The target is a bacterial antitoxin.

Target sequence: MSTMVTVHFPKTVYQRLQQQAKVLKKPVDDIVVQTVQRGLPLWLDIIPPDFERDLAQLDKLSAAQLRKIAGHKLAGIKQRKLDELLQKNSDGTLTSKEAVRLDAIHLEANLLMLKKAKALALLKDKGHKPPPSKRRG

Starting binder sequence: MSEELEDLSSSEKVIKLWKLMEESIIEAKENKGSKEEMKKTQEKYEEKFVELFSDSFGDDDIEELIEDMRRNLKRVIR

The predicted pose of the binder on its target:
């Protein structure tokens, strides 16, 4: 099971990767994957700076503004696209471009989930009723 | 253990949710290829999520957020 992606390396970086592959007697592809895995946080640990600011701003919002955020849903078009891409992922028909799109939409959905969760928790802290969850999405 | 959840601020709950989602994905990767272990992982983290947020959300909101967590786990399963 693998996802194909094309990346550009500066020449000196790729030469270092090739040297490590030779020393360790492993394919260079394995060294690349291992190096990226070691250097990247999990995708959920990568918080966009704008999102961190958005979370902090929720502390300052009124109850009405928080209720609006708690009722937000991923746009219906994006939700359908996410479901479609997840099915293609399961079927093994996902292209490299579609994998990038899937990652982007999935991250957006998770960040929205976290923002909604904070808004709902803040409403509870303020003694307000949780907003109705049944909205057309 | 439930006592640790009682005094969490809204920001602390969000950070805990973020960490729960990370832990579920890591555990799912360790259990890749085993439907039985994956189902155990899903049930385990759904219970932790409900425990964390049961007093903050309505049932429909909890269900929606659980569906988001399930989508995260499907990405790991192929």

All structures and effects described here are computed, and none rests on a binding measurement.

## Trial 1

The binder receives Ser10→Ala and Ile25→Met, both in helix 1. The starting design has no reliable docked position, so neither old residue has assignable contacts. The mutant should bind the target more avidly, and it becomes the parent for further swaps. Ala10 rests against target Ala121 and Leu122, while Met25 makes no lasting contact. A methyl group plausibly suits this nonpolar patch better than a hydroxyl, although the swaps are not separated.

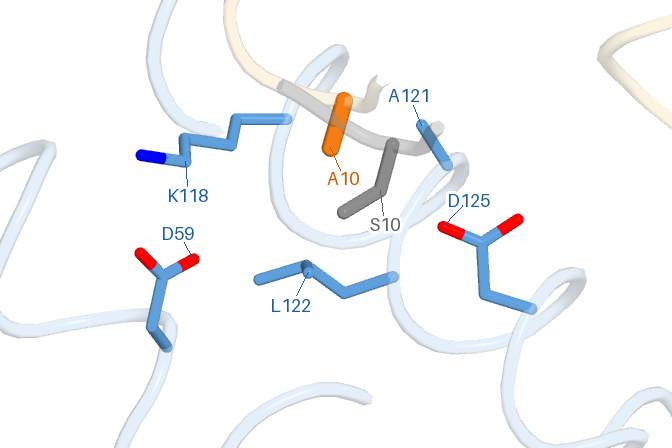
Ser10→Ala near target Lys118, Ala121 and Leu122, with the old side chain gray, the new one orange and target residues blue. Only one of the repeated predictions is pictured each time, with dashes for its possible hydrogen bonds; the discussion ignores those that don't recur across predictions.

## Trial 2

The swaps are Ala10→Tyr, Trp18→Leu and Asp68→Thr. Ala10 touches target Ala121 and Leu122, Trp18 touches target Pro41, Trp43 and Ile47, and Asp68 in helix 3 touches target Met113. The combination is predicted to weaken binding and is dropped. No dependable binding mode remains. Crowding at position 10 or loss of the broad indole surface could be responsible.

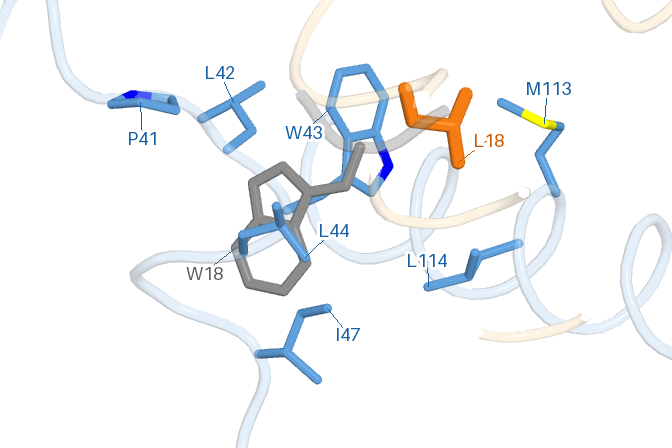
Trp18→Leu near target Pro41, Trp43 and Ile47.

## Trial 3

Glu22→Pro changes a helix 1 residue lying against target Pro41, and Asn72→Asp changes a helix 3 residue that touches target His106 and hydrogen-bonds to Asn110. If both were made, binding would probably be compromised, so the parent stays. The mutant cannot be placed with confidence. Proline may distort the helix, and aspartate cannot donate hydrogen bonds as the amide does.

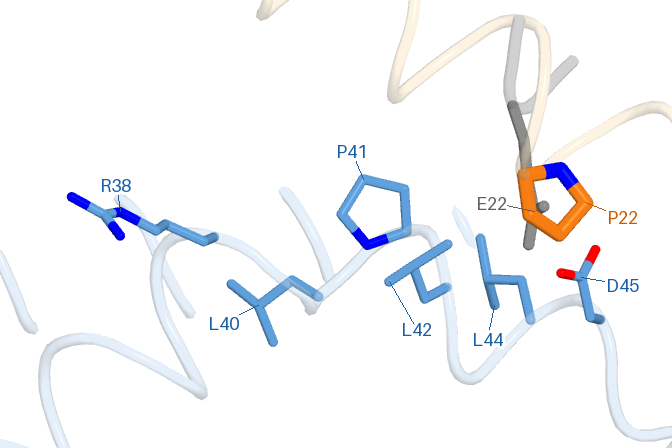
Glu22→Pro near target Pro41 and Leu44.

## Trial 4

Glu22→Ser alone shortens the side chain that meets target Pro41. This binder outperforms the parent in predicted binding and replaces it. Ser22 lies against target Trp43 and hydrogen-bonds to its backbone, which a short polar side chain may approach more easily. Binder Asn72 gains packing against target Asn110, though binder Arg71 loses a salt bridge to target Asp83 and binder Arg75 a hydrogen bond to target His106.

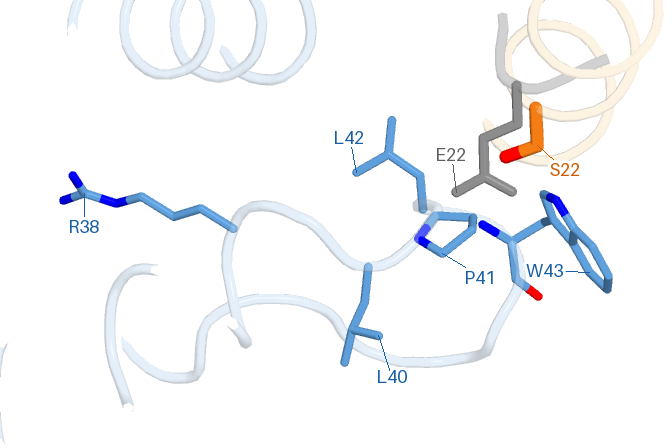
Glu22→Ser near target Pro41 and Trp43.

## Trial 5

This trial combines Leu8→Val, Ser11→His and Arg78→Ile. Leu8 has no regular partner, Ser11 grazes target Lys118, and the terminal Arg78 grazes target Asn89 and Ser90. The variant's modelled hold is neither firmer nor looser, and the parent is kept. Ile78 packs against target Leu86 and Ser90 and makes a backbone hydrogen bond to Asn89, while Val8 and His11 contribute little. The lost packing of binder Asn72 on target Asn110 may offset the gain.

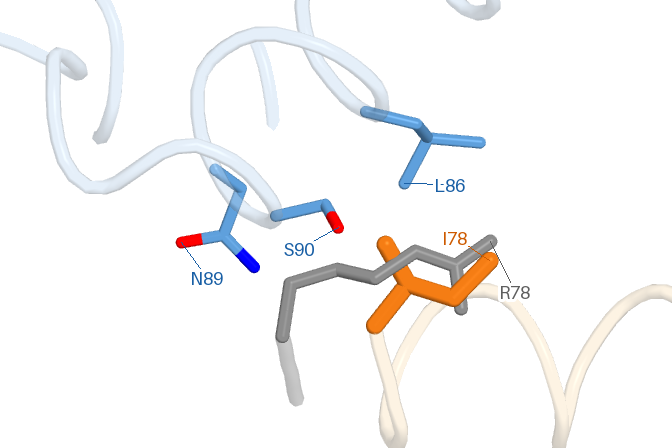
Arg78→Ile near target Leu86, Asn89 and Ser90.

## Trial 6

Asp68→Glu and Arg75→Leu both alter helix 3. Asp68 touches target Met113 and forms a salt bridge with Lys116, and Arg75 lies along target Leu82, Leu86 and His106. The mutant should bind much as the parent does and is not adopted. Glu68 keeps both interactions, and Leu75 keeps the packing and adds target Leu102. Leucine apparently can stand in for the hydrocarbon stem of arginine.

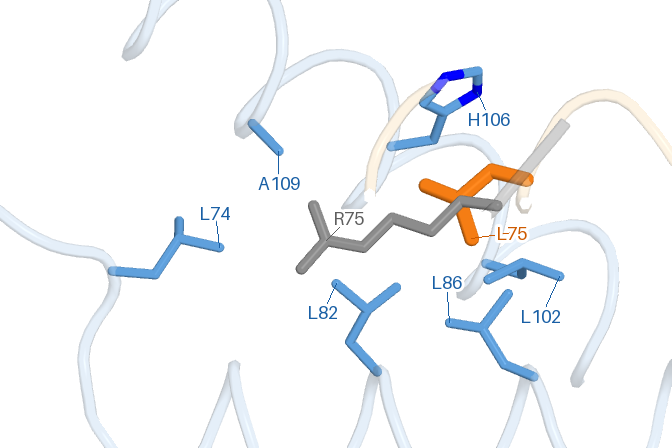
Arg75→Leu near target Leu82, Leu86, Leu102 and His106.

## Trial 7

Ala10→Glu is paired with Ser22→Glu. Ala10 sits against target Lys118, Ala121 and Leu122, and Ser22 bonds to the backbone of target Trp43. The pair is predicted to weaken binding sharply and is discarded. No credible complex emerges. The trial 1 design docks with Glu22 and differs only at position 10, which implicates Glu10, probably because it forces a charge against nonpolar residues.

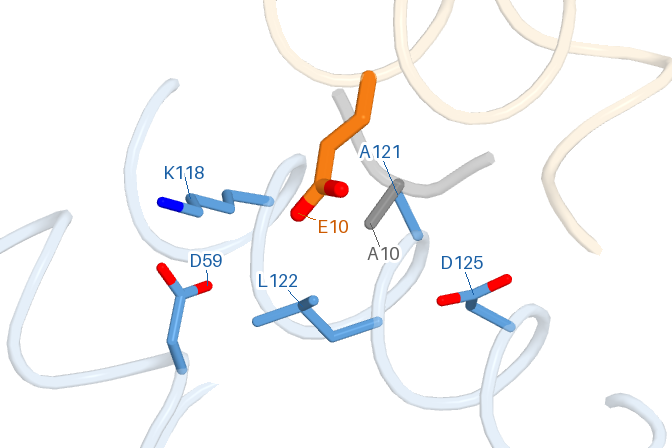
Ala10→Glu near target Lys118, Ala121 and Leu122.

## Trial 8

In helix 1, Val14→Leu replaces a residue touching target Lys118, and Leu17→Asp one touching target Met113 and Leu114. With these swaps, binding would probably suffer, so the parent stands. The binder shifts, Leu14 meets target Ala117, and Asp17 has no stable partner. Binder Ala10 and Met21 also lose contacts. A carboxylate facing methionine and leucine is a likely liability.

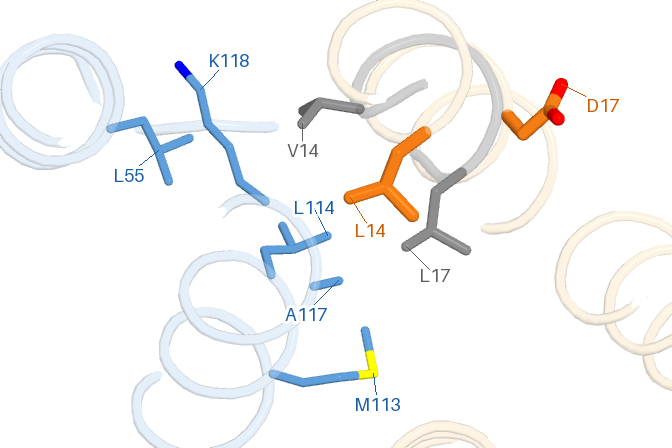
Val14→Leu and Leu17→Asp near target Met113, Leu114, Ala117 and Lys118.

## Trial 9

The swaps are Val14→Phe, Asp55→Asn and Phe57→Tyr. Val14 touches target Lys118, Asp55 in helix 2 makes a backbone hydrogen bond to target Lys124, and the loop residue Phe57 covers target Ala117 and Leu120. This binder falls far short of the parent in predicted binding and is set aside. Its placement becomes uncertain. A rigid ring at 14 or a hydroxyl at 57 may fit poorly, but neither is tested alone.

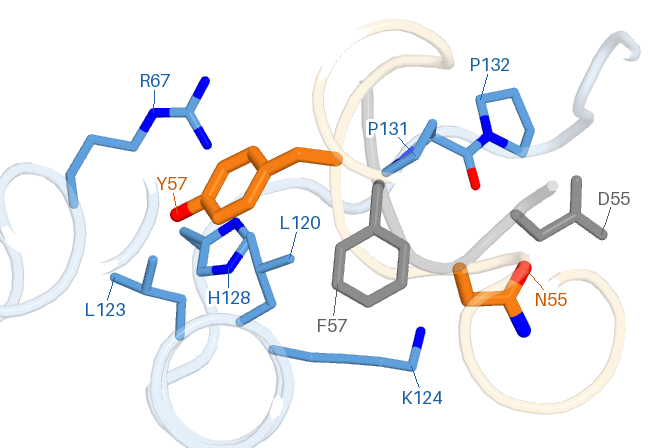
Phe57→Tyr and Asp55→Asn near target Leu120, Leu123 and Lys124.

## Trial 10

Met69→Leu changes a helix 3 residue that leans on target Met113. The computed hold on the target is about as firm as before, and the parent is retained. Leu69 only brushes target Met113, and binder Ala10, Trp18 and Asn72 each lose a contact. The close packing of Met69 therefore seems dispensable.

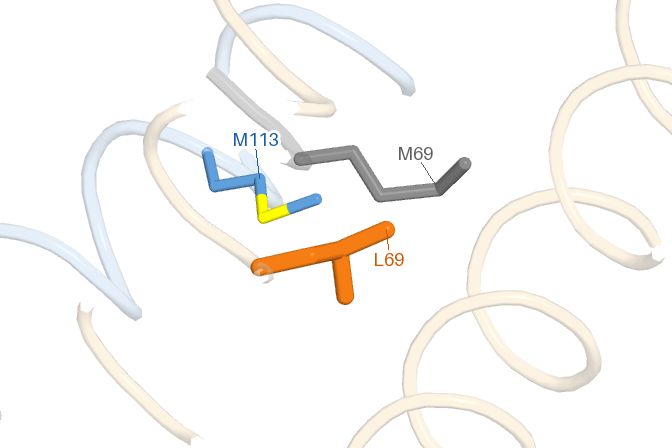
Met69→Leu beside target Met113.

## Trial 11

Asp68→Ala removes the acid paired with target Lys116, and Arg75→Thr shortens the side chain spanning target Leu82, Leu86 and His106. The mutant should bind about as avidly as the parent, which is kept. Ala68 still touches target Met113, and Thr75 only target His106. The binder shifts so that its Arg71 reaches target Leu86 and its Asn72 hydrogen-bonds to target His106, perhaps compensating.

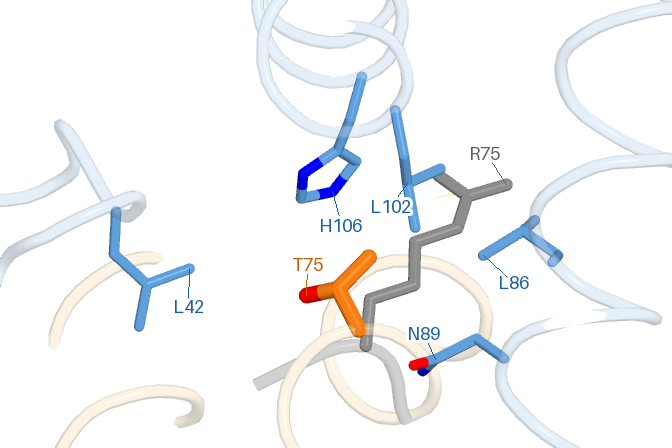
Arg75→Thr near target Leu86 and His106, with the old binder laid onto the new pose.

## Trial 12

Val14→Met accompanies Arg78→Gln. Val14 touches only target Lys118, and Arg78 skims target Asn89 and Ser90. The pair is predicted to strengthen binding greatly and defines the new parent. Met14 spans target Leu114, Ala117 and Lys118, Gln78 stays peripheral, and binder Trp18 gains a hydrogen bond to the backbone of target Ile46. A flexible, unbranched chain filling this nonpolar surface is a plausible cause, though Met14 is not tested alone.

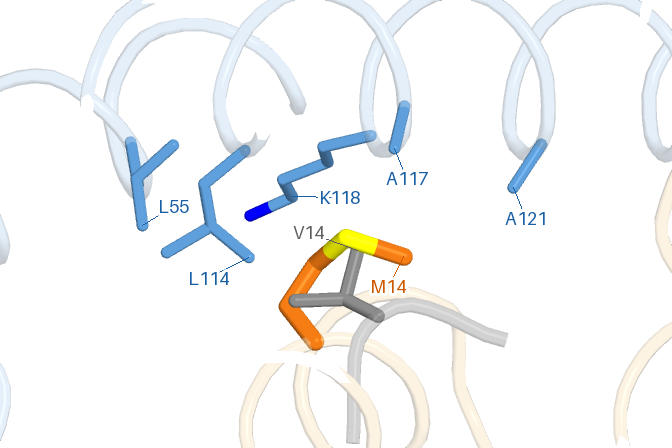
Val14→Met near target Leu114, Ala117 and Lys118.

## Trial 13

Ser11→Asn and Lys19→Leu both fall in helix 1, where Ser11 now hydrogen-bonds to target Lys118 and Lys19 just reaches target Leu44. If they were made, binding would probably be impaired, so neither is kept. Asn11 preserves the hydrogen bond, while Leu19 finds no partner. Binder Trp18 loses its bond to target Ile46, which may account for the decline.

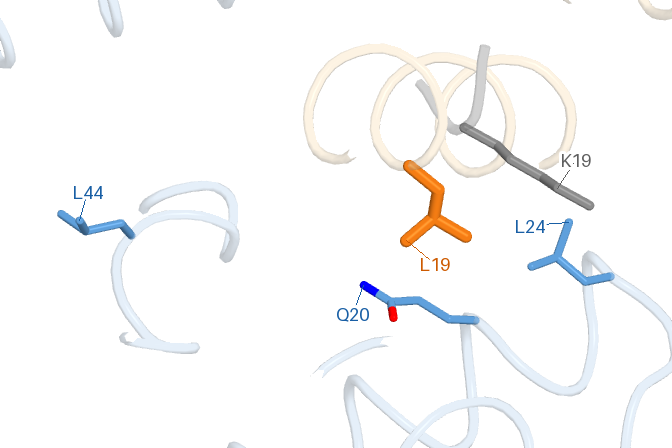
Lys19→Leu near target Leu44.

## Trial 14

Glu23→Lys reverses a helix 1 charge beside target Leu44, and Asp68→His replaces the salt-bridge partner of target Lys116. This binder underperforms the parent by a wide predicted margin and is dropped. Lys23 still touches target Leu44, but His68 turns to target Ala109, Asn110 and Met113. The binder shifts, and its Trp18 leaves target Asn110 and Leu111 for Pro48 and Phe51. Since trial 11 tolerates loss of the salt bridge, this displacement is the likelier explanation.

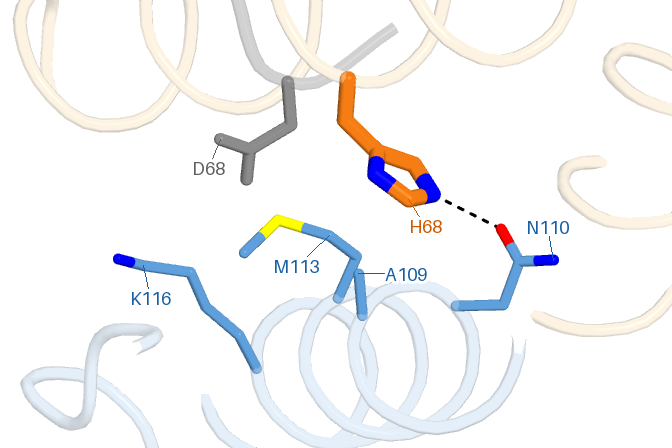
Asp68→His near target Ala109, Asn110, Met113 and Lys116.

## Trial 15

The swaps are Ser11→Thr and Asn72→Glu. Ser11 bonds to target Lys118, and Asn72 sits against target Ala109 and Asn110, hydrogen-bonding to the latter. The variant's modelled hold is much looser, and the parent stays. Thr11 keeps its bond, but Glu72 moves to target His106 and Met113, and binder Leu65 loses target Met113 and Lys116. Together with trial 3, this suggests that an acid suits position 72 poorly, though neither trial isolates it.

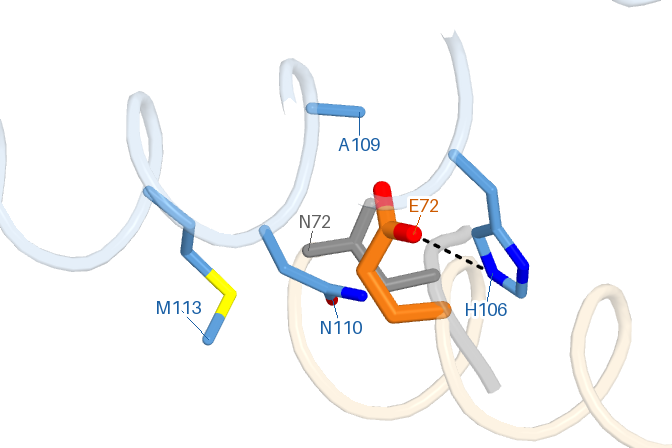
Asn72→Glu near target His106, Ala109, Asn110 and Met113.

## Trial 16

Trp18→Phe is combined with Phe57→Glu. Trp18 bonds to the backbone of target Ile46 and nestles among Ile47, Leu107, Asn110, Leu111 and Leu114, while Phe57 covers target Ala117, Leu120 and Ala121. The mutant should bind less avidly and is not carried forward. The binder shifts, Phe18 meets target Pro41, Trp43 and Leu114, and Glu57 disengages. Phenylalanine lacks the indole hydrogen-bond donor and glutamate is a poor match for a nonpolar patch, so both may contribute.

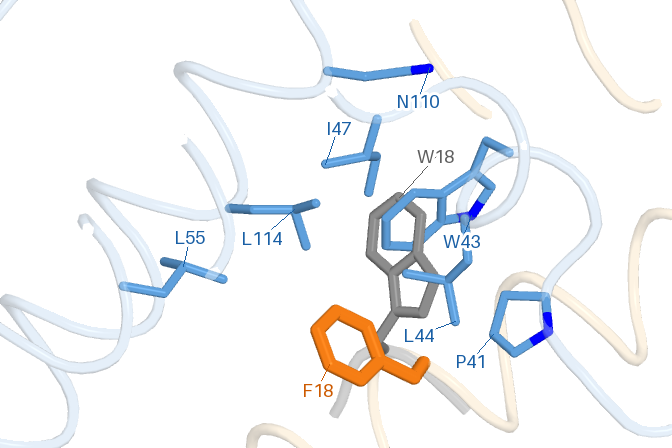
Trp18→Phe near target Pro41, Trp43, Ile47 and Leu114.

## Trial 17

Lys19→Gln neutralizes a residue in marginal contact with target Leu44. The swap leaves predicted binding essentially unchanged, and the parent is kept. Gln19 has no persistent contact. The charge appears unnecessary, so the decline in trial 13 more likely reflects Asn11 or leucine in particular.

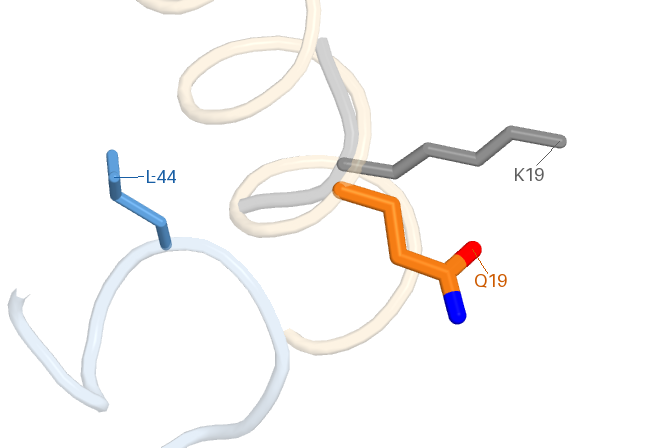
Lys19→Gln near target Leu44.

## Trial 18

This trial makes Leu20→Phe, Ser56→Val and Arg71→Gln, one in each helix. Only Ser56 reaches the target, lightly touching Ala121 and Lys124. With these swaps, binding would probably be severely compromised, so they are discarded. The contacts are essentially unchanged and do not explain the result. Strain within the binder is possible, since valine favors helices only weakly and phenylalanine adds bulk.

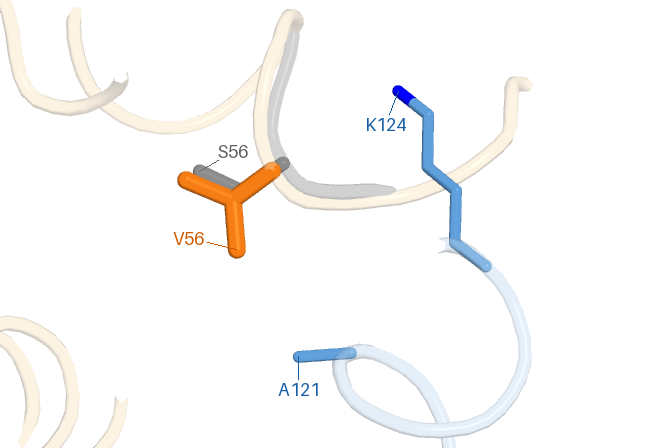
Ser56→Val near target Ala121 and Lys124.

## Trial 19

Ser9→Asn, Glu12→Gln and Ile26→Ala lie in or just before helix 1, and none of the old residues holds a contact with the target. This binder outperforms the parent in predicted binding and replaces it. The new residues also stay clear of the target, while binder Glu64 gains packing against target Lys116. The benefit is presumably indirect and cannot be assigned to one swap.

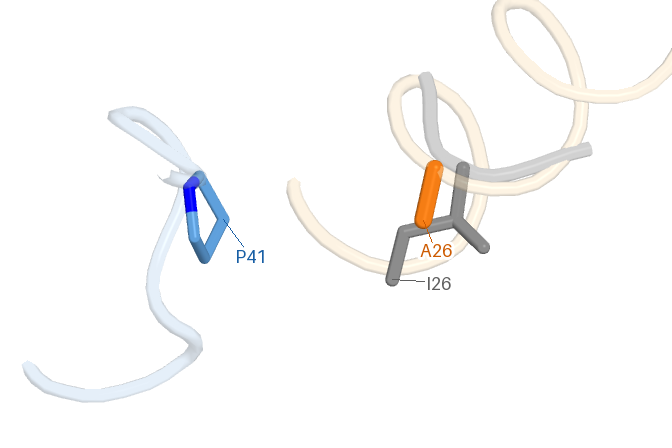
Ile26→Ala near target Pro41.

## What the predictions favor

The best design carries Ser9→Asn, Ser10→Ala, Glu12→Gln, Val14→Met, Glu22→Ser, Ile25→Met, Ile26→Ala and Arg78→Gln. It docks with confidence and is predicted to bind far better than the start.

Final binder sequence: MSEELEDLNASQKMIKLWKLMSESMAEAKENKGSKEEMKKTQEKYEEKFVELFSDSFGDDDIEELIEDMRRNLKRVIQ

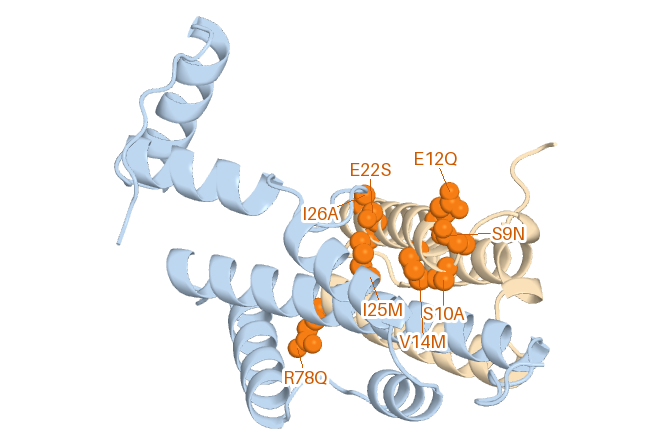
The final complex, with the target pale blue, the binder pale orange and side chains that differ from the start as orange spheres.

The predictions favor nonpolar coverage of the target helix from Leu107 to Leu122. On the binder, that means a small alanine at 10, a flexible methionine at 14, leucines at 17 and 65, and phenylalanine at 57. Trp18 has the broadest contacts, wedging between that helix and the target loop, where it hydrogen-bonds to the backbone of Leu44 and Ile46. In the final model, binder Ser22 and Met25 meet the same loop at target Asp45 and Trp43.

Polar residues border this core, with binder Ser11 bonding to target Lys118, binder Asn72 against target Asn110, and binder Glu64 and Asp68 paired with target Lys116. Binder positions 19, 68, 69 and 75 tolerate some substitutions. The clearest thing to avoid is glutamate at 10. Acids at 17, 57 or 72, aromatic rings at 10 or 14, proline at 22, histidine at 68 and replacement of Trp18 also accompany weaker predicted binding, though always alongside other swaps.